Reading a protein interface one change at a time: a minibinder against YjbC

The target is the putative acetyltransferase YjbC from the bacterium Capnocytophaga canimorsus, and the sequence studied may be only one domain of it. Acetyltransferases move an acetyl group from a donor molecule onto a substrate.

Target sequence: MTLQWQNILDTEDLYFSQIWQIYQEAFPVTEKRNLQQQKRILKNQNYNLSAIFSSGTIAGLIGWWDFPSLRFIEHIAIAEKFRGGGLGSQFLNEFIEQNNKPILLEVEKPEDEISVRRIEFYKRLGFHLNIVDYLQPPYQKEQEPLPLFVMTYPKASSQQQIDVFVENHHQEIYFD

The binder was a minibinder, a small helical protein of 74 residues.

Starting binder sequence: MTREEMKARLAELADKMYENIRAIRAGTADREEAKERFEELFEEYEEIDKRLNGGEETRVPALLRSLYEEALEQ

A model of the two together, with the target as the first chain:
């Protein structure tokens, strides 16, 4: 069964306000863009914001980057009322199958039940946890960089490969 | 030890175990030394984790051991 996907190209889109509400509820202030930053990043040709529909209703979002050699998942969320039905794994599987490029995503280091369950979820989908030295630049200037781990699909990645991702893409993603 | 001190120690132990795992994956660790070091760190982690969580482990120790075992099998 295939979910319905729709790209949101700017803040004037019919569905933007609904997507923005999900985004605001799903992520802490320190882990997301404010509205002005989001308006600017939507103009970047490599950045995509997709709405995911279940039975005609917006059920989730993915903010992601389509680079020549990899896909980076920056933000992914299922709306609260749709959680618990396997929609997250269905959504990720459909994303994986869109093309053959490898995928990179960031995860919190496993320190509690939630962070462990998130890692286990991605591992069940074939992602590999890479125990690396990695810092996410802050979205706001007054905040500190965040130490994280990186998960990759379909293969594990070395520290050197992750460092190349940082060198090639962090400026575009986090310093717009 | 206070609760805050225990939380700080857990973070420190986890970081040391991650360093150990990275060295194993990179092939730069002596395996017998790495095993001894991991078990010492892990034993202390489990003890403090239980003390902070009412005598029961969280899911973190099981994941840490799984990652360690995966690194040894490479």
């Amino acid at each position: 069964m295939t979910l319905q996907w729709q790209n949101i190209l700017d803040t004037e889109d019919l569905y933007f306000s609904q997507i923005w509400q999900i985004y605001q509820e799903a992520f802490p202030v320190t882990e997301k863009r404010n509205l002005q930053q989001q308006k600017r990043i939507l103009k970047n040709q490599n950045y995509n914001l997709s709405a995911i529909f279940s039975s005609g209703t917006i059920a989730g979002l993915i903010g992601w980057w389509d680079f020549p050699s990899l896909r980076f998942i920056e933000h992914i969320a299922i709306a609260e009322k749709f959680r618990g039905g396997g929609l997250g794994s269905q959504f990720l599987n459909e994303f994986i199958e869109q093309n053959n490029k490898p995928i990179l995503l960031e995860v919190e280091k496993p320190e509690d039940e939630i962070s462990v369950r998130r890692i286990e979820f991605y591992k069940r989908l074939g992602f590999h946890l890479n125990i690396v030295d990695y810092l996410q630049p802050p979205y706001q200037k007054e905040q500190e960089p965040l130490p994280l781990f990186v998960m990759t699909y379909p293969k594990a990645s070395s520290q050197q490969q992750i460092d190349v991702f940082v060198e090639n893409h962090h400026q575009e993603i986090y310093f717009d | 030890m206070t609760r805050e001190e225990m939380k700080a120690r857990l973070a420190e132990l986890a970081d040391k175990m991650y360093e150990n795992i990275r060295a194993i994956r990179a092939g730069t660790a002596d395996r017998e030394e790495a095993k001894e070091r991991f078990e010492e760190l892990f034993e202390e982690y489990e003890e403090i984790d239980k003390r902070l969580n009412g005598g029961e482990e969280t899911r973190v120790p099981a994941l840490l051991r799984s990652l360690y075992e995966e690194a040894l099998e490479q």

The site combined several kinds of surface. One loop carried the target's Pro110, Glu111 and Asp112, and led into a helix with Glu113, Val116, Arg117, Ile119, Glu120 and Lys123. Beside these lay a strand with Leu129, a loop with Ile131, Val132 and Asp133, and Phe149 on another strand. The site was therefore greasy in patches, with many acidic residues around them.

The binder met it with two helices. From helix 1, Tyr18, Ile21 and Arg22 packed against the target's Ile131, and the side chain of Arg25 hydrogen-bonded to the backbone of Leu129. From helix 3, Arg59, Val60, Leu63, Leu67 and Glu70 ran along the target's helix and the neighboring residues.

Nothing here was measured: the structures were computed, and the effect of each change was judged from how well a structure prediction model rated the interface. Each mutant carried one new change and was compared with the template, the best design so far. A change was kept only if it was predicted to improve binding.

The first mutant was Arg59Phe, on helix 3. Arg59 formed salt bridges with the target's Glu113 and Glu120, packed on Glu113, Val116 and Arg117, and hydrogen-bonded to Glu113 through its own backbone. Computed binding went down sharply, so the template stayed as it was. Phe59 still packed on Glu113 and Val116, but a neutral ring cannot form salt bridges, which probably explains much of the loss.

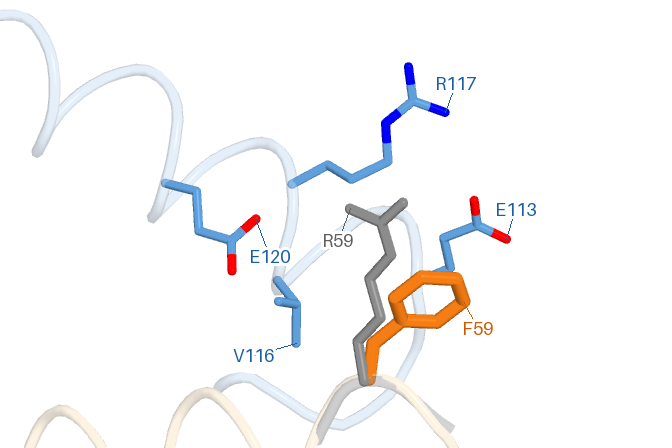
Close-up of Arg59Phe, with the old side chain in gray, the new one in orange, and the target's Glu113, Val116, Arg117 and Glu120 in blue. In every panel, a dashed line is a polar contact in that particular model; the text counts only contacts that most of the models share.

Next came Tyr18Lys, on helix 1. Tyr18 packed on the target's Pro110, Ile131 and Phe149. The change was predicted to impair binding severely, and the template was unchanged. The model did not place this mutant reliably, so its contacts cannot be read. A likely reason is that a charged side chain suited this largely nonpolar pocket poorly.

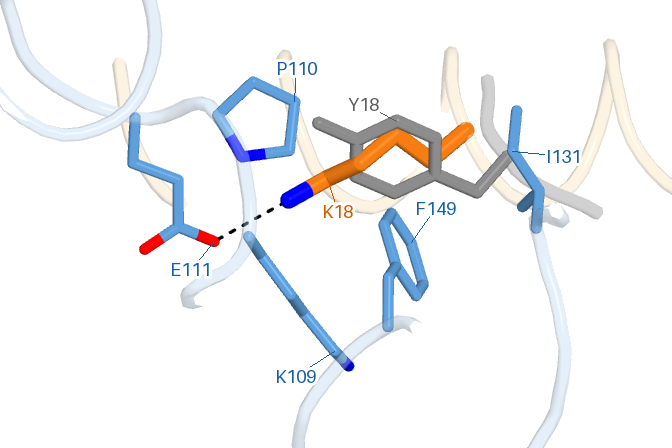
Close-up of Tyr18Lys with the target's Lys109, Pro110, Glu111, Ile131 and Phe149.

The third mutant, Val60Trp, enlarged a small side chain on helix 3 that packed on the target's Pro110, Glu111, Asp112 and Val116. Computed binding fell a long way, and Val60 remained in the template. Trp60 touched only Pro110 and Val116, while Arg59 lost its backbone hydrogen bond to Glu113 and Tyr18 lost Pro110. The bulk of tryptophan was probably too much for this spot.

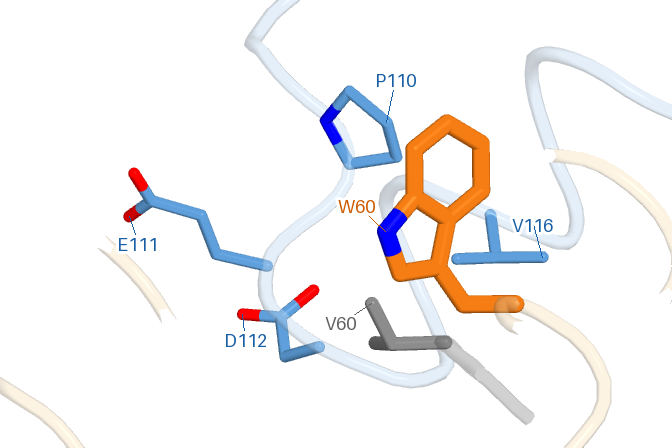
Close-up of Val60Trp with the target's Pro110, Glu111, Asp112 and Val116.

Position 18 was then revisited with Tyr18Arg, again replacing the tyrosine that packed on Pro110, Ile131 and Phe149. This mutant was predicted to bind less well, and the template stood. Arg18 gained a salt bridge with the target's Glu111 and still packed on Ile131 and Phe149, but contact with Pro110 was gone. The new charge pairing apparently did not make up for the lost aromatic side chain.

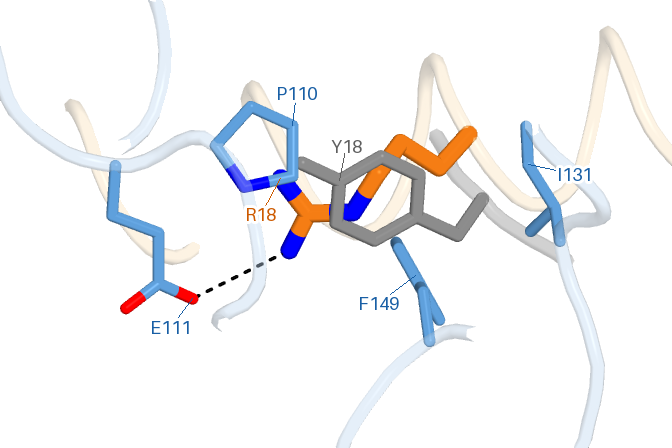
Close-up of Tyr18Arg with the target's Pro110, Glu111, Ile131 and Phe149.

Tyr18Ile tested a nonpolar side chain without a ring in the same place, against the same three target residues. Computed binding went down, and Tyr18 was retained. Ile18 kept Pro110 and Phe149 but no longer packed on Ile131. Being greasy was seemingly not enough; the smaller isoleucine may have filled the space less well.

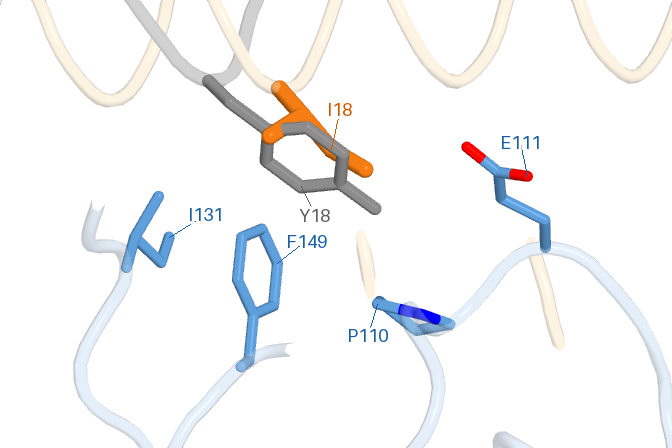
Close-up of Tyr18Ile with the target's Pro110, Glu111, Ile131 and Phe149.

Attention moved to the far end of helix 3 with Glu70Tyr. Glu70 formed a salt bridge with the target's Lys123. The change was predicted to impair binding strongly, leaving the template as before. Tyr70 made no lasting contact with the target, and the simplest inference is that the lost charge pair mattered.

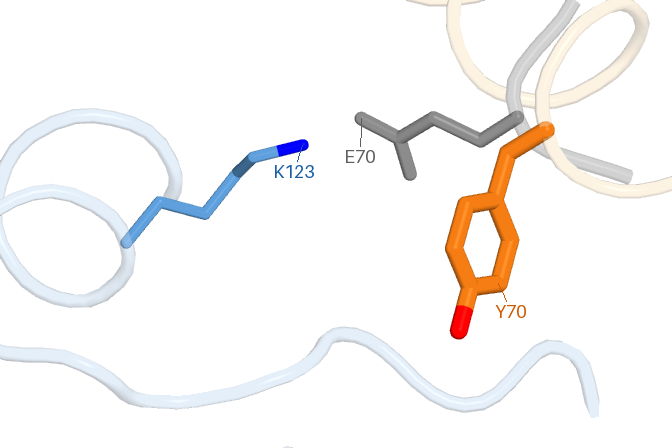
Close-up of Glu70Tyr with the target's Lys123.

Leu63Arg placed a charge in the middle of helix 3, where Leu63 packed on the target's Pro110, Val116 and Ile119. There was a large drop in computed binding, and the template kept its leucine. The mutant's placement was too uncertain to give trustworthy contacts. Arginine probably fitted badly because its charge is costly to bury among nonpolar neighbors.

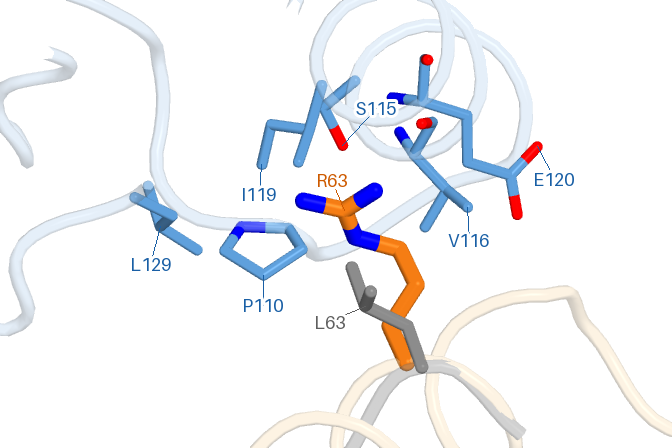
Close-up of Leu63Arg, laid onto the earlier design's pose, with the target's Pro110, Ser115, Val116, Ile119, Glu120 and Leu129.

On helix 1, Arg22Leu replaced an arginine that packed on the target's Ile131. The mutant was predicted to bind worse, so Arg22 stayed. Leu22 actually packed on both Ile131 and Val132, so its own contacts do not explain the result. One possible reason is the loss of a positive charge close to an acidic part of the target.

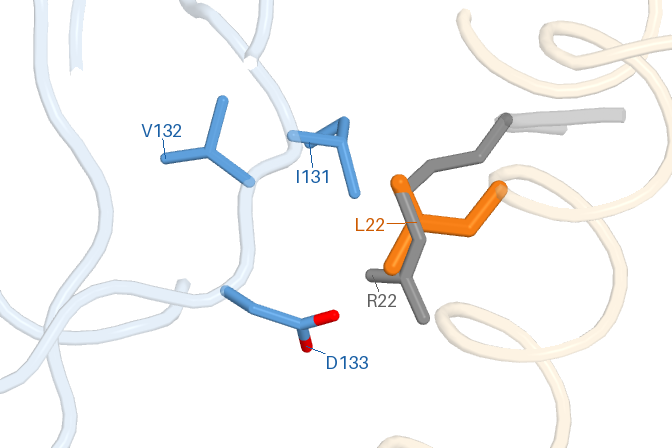
Close-up of Arg22Leu with the target's Ile131, Val132 and Asp133.

Arg59Trp returned to the arginine that bridged the target's Glu113 and Glu120 and packed on Glu113, Val116 and Arg117. Computed binding declined, and the template was not altered. Trp59 preserved all three packing contacts, but both salt bridges and the backbone hydrogen bond to Glu113 were gone. This suggests that packing alone could not stand in for the positive charge.

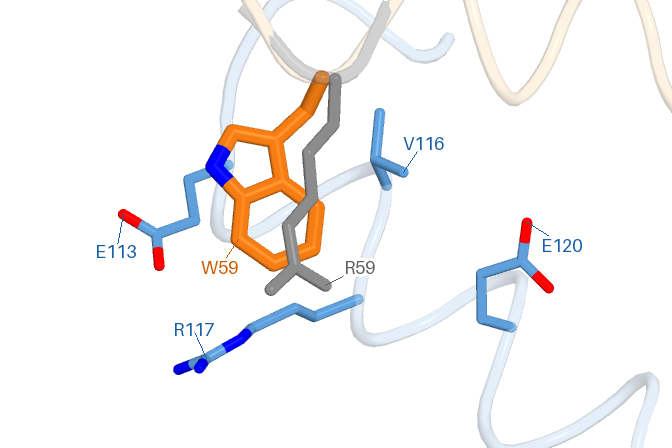
Close-up of Arg59Trp with the target's Glu113, Val116, Arg117 and Glu120.

Arg22Lys exchanged one positive side chain for another at the position that packed on Ile131. Computed binding was essentially unchanged, and the template kept Arg22. Lys22 still packed on Ile131 and formed a salt bridge with the target's Asp133. Keeping the positive charge probably made this a tolerated swap.

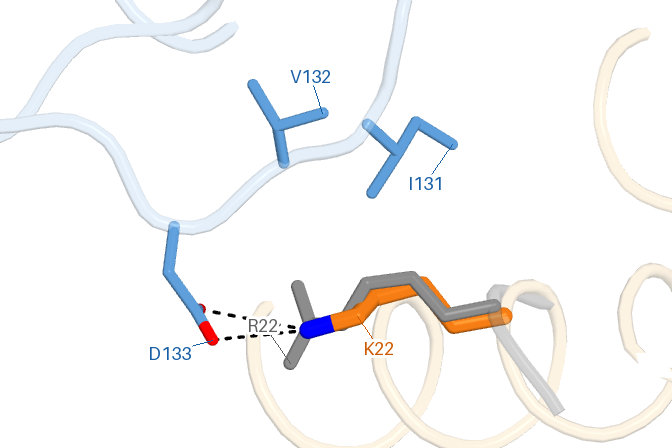
Close-up of Arg22Lys with the target's Ile131, Val132 and Asp133.

Tyr18Glu put a negative charge where tyrosine packed on Pro110, Ile131 and Phe149. The change was predicted to impair binding, and it was not kept. Glu18 formed a salt bridge with the target's Lys109 and held on to Ile131 and Phe149, but lost Pro110. Once more, a charged side chain seemed a poor replacement for an aromatic one, even with a partner of opposite charge.

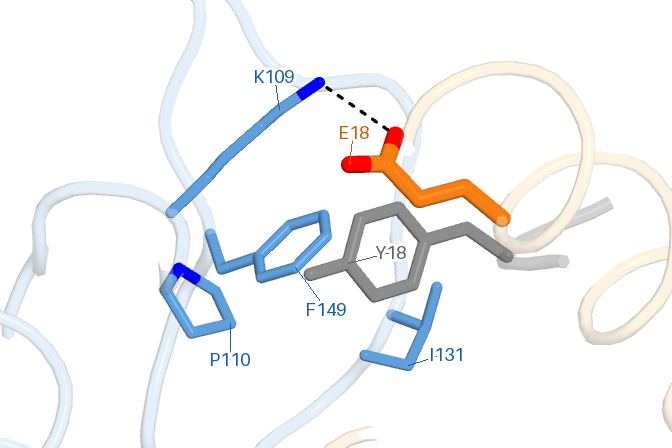
Close-up of Tyr18Glu with the target's Lys109, Pro110, Ile131 and Phe149.

Glu70Ala removed most of the side chain that bridged the target's Lys123. Computed binding went down, and Glu70 stayed in the template. Ala70 had no steady contact with the target, and Ile21 on helix 1 also stopped packing on Ile131. The missing salt bridge is the likeliest cause.

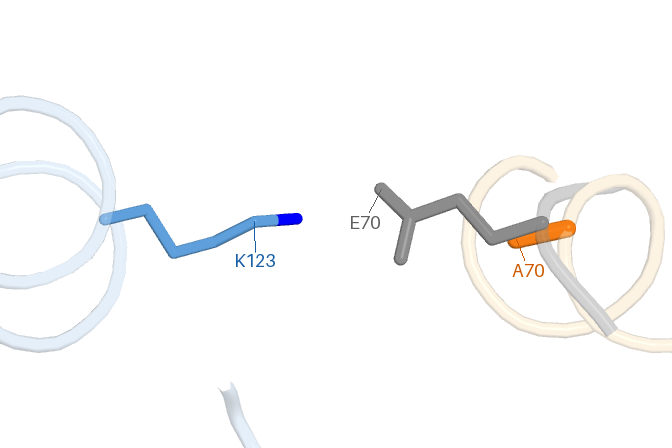
Close-up of Glu70Ala with the target's Lys123.

Arg22Phe tried an aromatic ring at the position that packed on Ile131. Predicted binding suffered heavily, and the template was left alone. Phe22 packed on both Ile131 and Val132, so a shortage of contacts at this position was not the problem. The loss of positive charge is again a reasonable, though unproven, explanation.

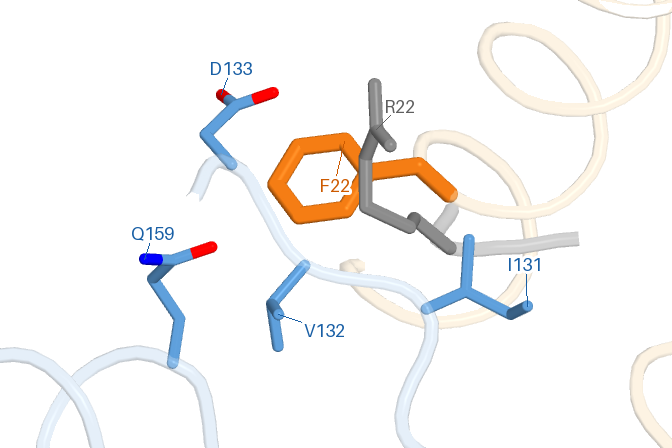
Close-up of Arg22Phe with the target's Ile131, Val132, Asp133 and Gln159.

Leu67Tyr, on helix 3, replaced a leucine that packed on the target's Leu129 and Ile131. Computed binding hardly moved, and the template kept Leu67. Tyr67 packed on the same two residues, which may be why the change was tolerated, although Arg59 and Ile21 lost some contacts elsewhere.

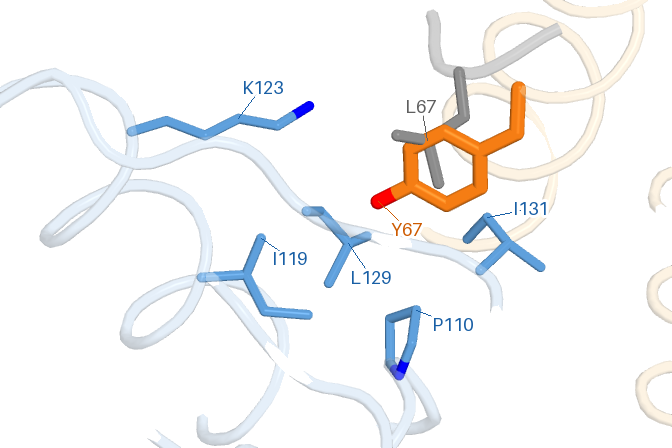
Close-up of Leu67Tyr with the target's Pro110, Ile119, Lys123, Leu129 and Ile131.

Tyr18Phe removed only the hydroxyl group from the tyrosine that packed on Pro110, Ile131 and Phe149. This mutant was predicted to bind better, and Phe18 was carried forward in a new template. Phe18 packed on the same three residues, and Arg22 gained a hydrogen bond to the target's Gln159. A fully nonpolar ring probably suited these greasy neighbors slightly better than one with a polar group.

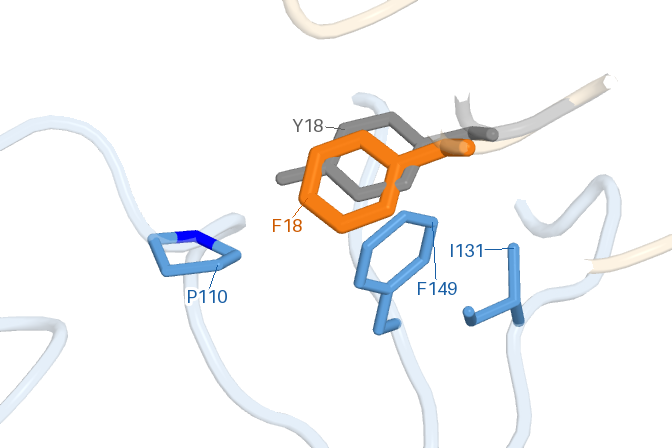
Close-up of Tyr18Phe with the target's Pro110, Ile131 and Phe149.

Glu19Asp was made on that template. Glu19 sat on helix 1 near the target's Asp133, a pairing of like charges. Computed binding stayed about level, so Glu19 remained. The shorter Asp19 had no steady contact with the target, and relieving this apparent repulsion brought no clear benefit.

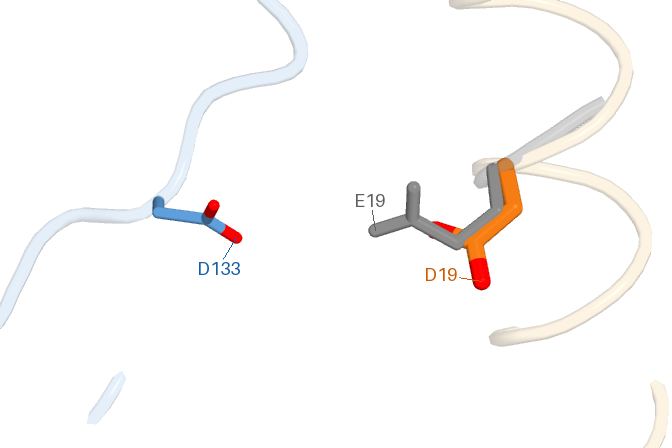
Close-up of Glu19Asp with the target's Asp133.

Leu67Ala cut back the leucine, which in the current template packed on the target's Leu129. The change was predicted to impair binding and was dropped. Ala67 made only a marginal contact with Ile131, and Arg25 and Arg22 lost their hydrogen bonds to Leu129 and Gln159. Alanine was probably too small to cover this greasy patch.

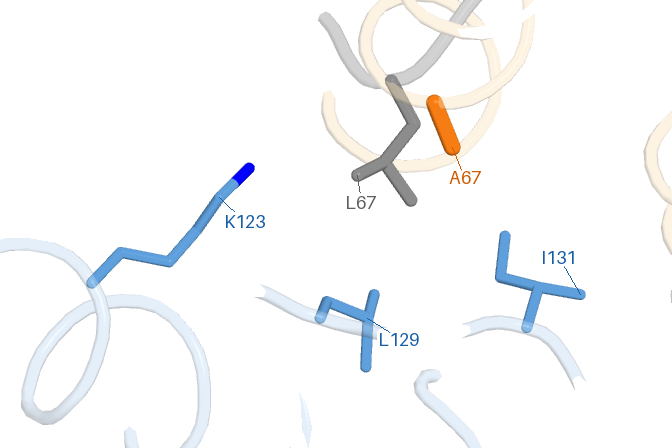
Close-up of Leu67Ala with the target's Lys123, Leu129 and Ile131.

Ala11Lys altered a helix 1 residue that had no steady contact with the target. Computed binding went up, and Lys11 joined Phe18 in the template. Lys11 formed a salt bridge with the target's Glu111, and this attraction between opposite charges is the likely reason. Asp15 also came close to Glu111, a like-charge contact that did not cancel the predicted gain.

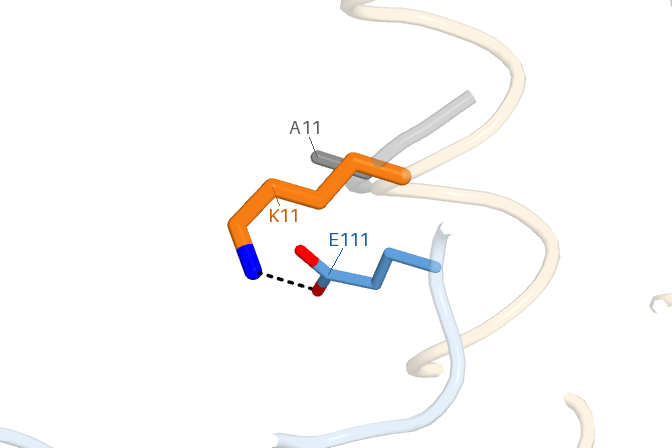
Close-up of Ala11Lys with the target's Glu111.

That last mutant was the best design overall. It differed from the starting binder by Ala11Lys and Tyr18Phe, and was predicted to bind better than it.

Final binder sequence: MTREEMKARLKELADKMFENIRAIRAGTADREEAKERFEELFEEYEEIDKRLNGGEETRVPALLRSLYEEALEQ

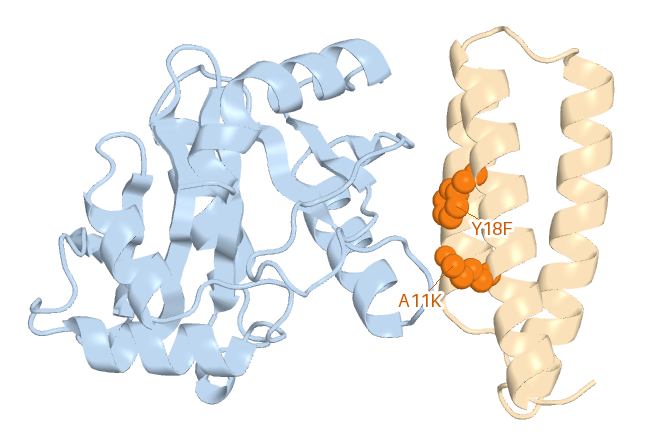
The whole final complex, with the target in pale blue, the binder in pale orange, and the side chains that differ from the start as orange spheres.

What, then, do the predictions favor against this target? At position 18, they favor an aromatic, nonpolar side chain against Pro110, Ile131 and Phe149: phenylalanine did better than tyrosine, while isoleucine and three charged residues did worse. Position 63 appears to need a nonpolar side chain, though only arginine was tried in place of leucine. Position 67 wants a sizeable one, since tyrosine matched leucine and alanine did not. Position 60 favors something small like valine over tryptophan.

Charge matters around these patches. Position 59 favors arginine, facing Glu113 and Glu120, and position 22 favors a positive charge, with lysine about as good as arginine. Position 70 favors glutamate opposite Lys123, and position 11 offers room for a lysine to reach Glu111. The things to avoid are charges within the greasy contacts at 18 and 63, neutral replacements at 22, 59 and 70, and the assumption that more packing always means better predicted binding. Whether any of these designs truly binds remains to be tested.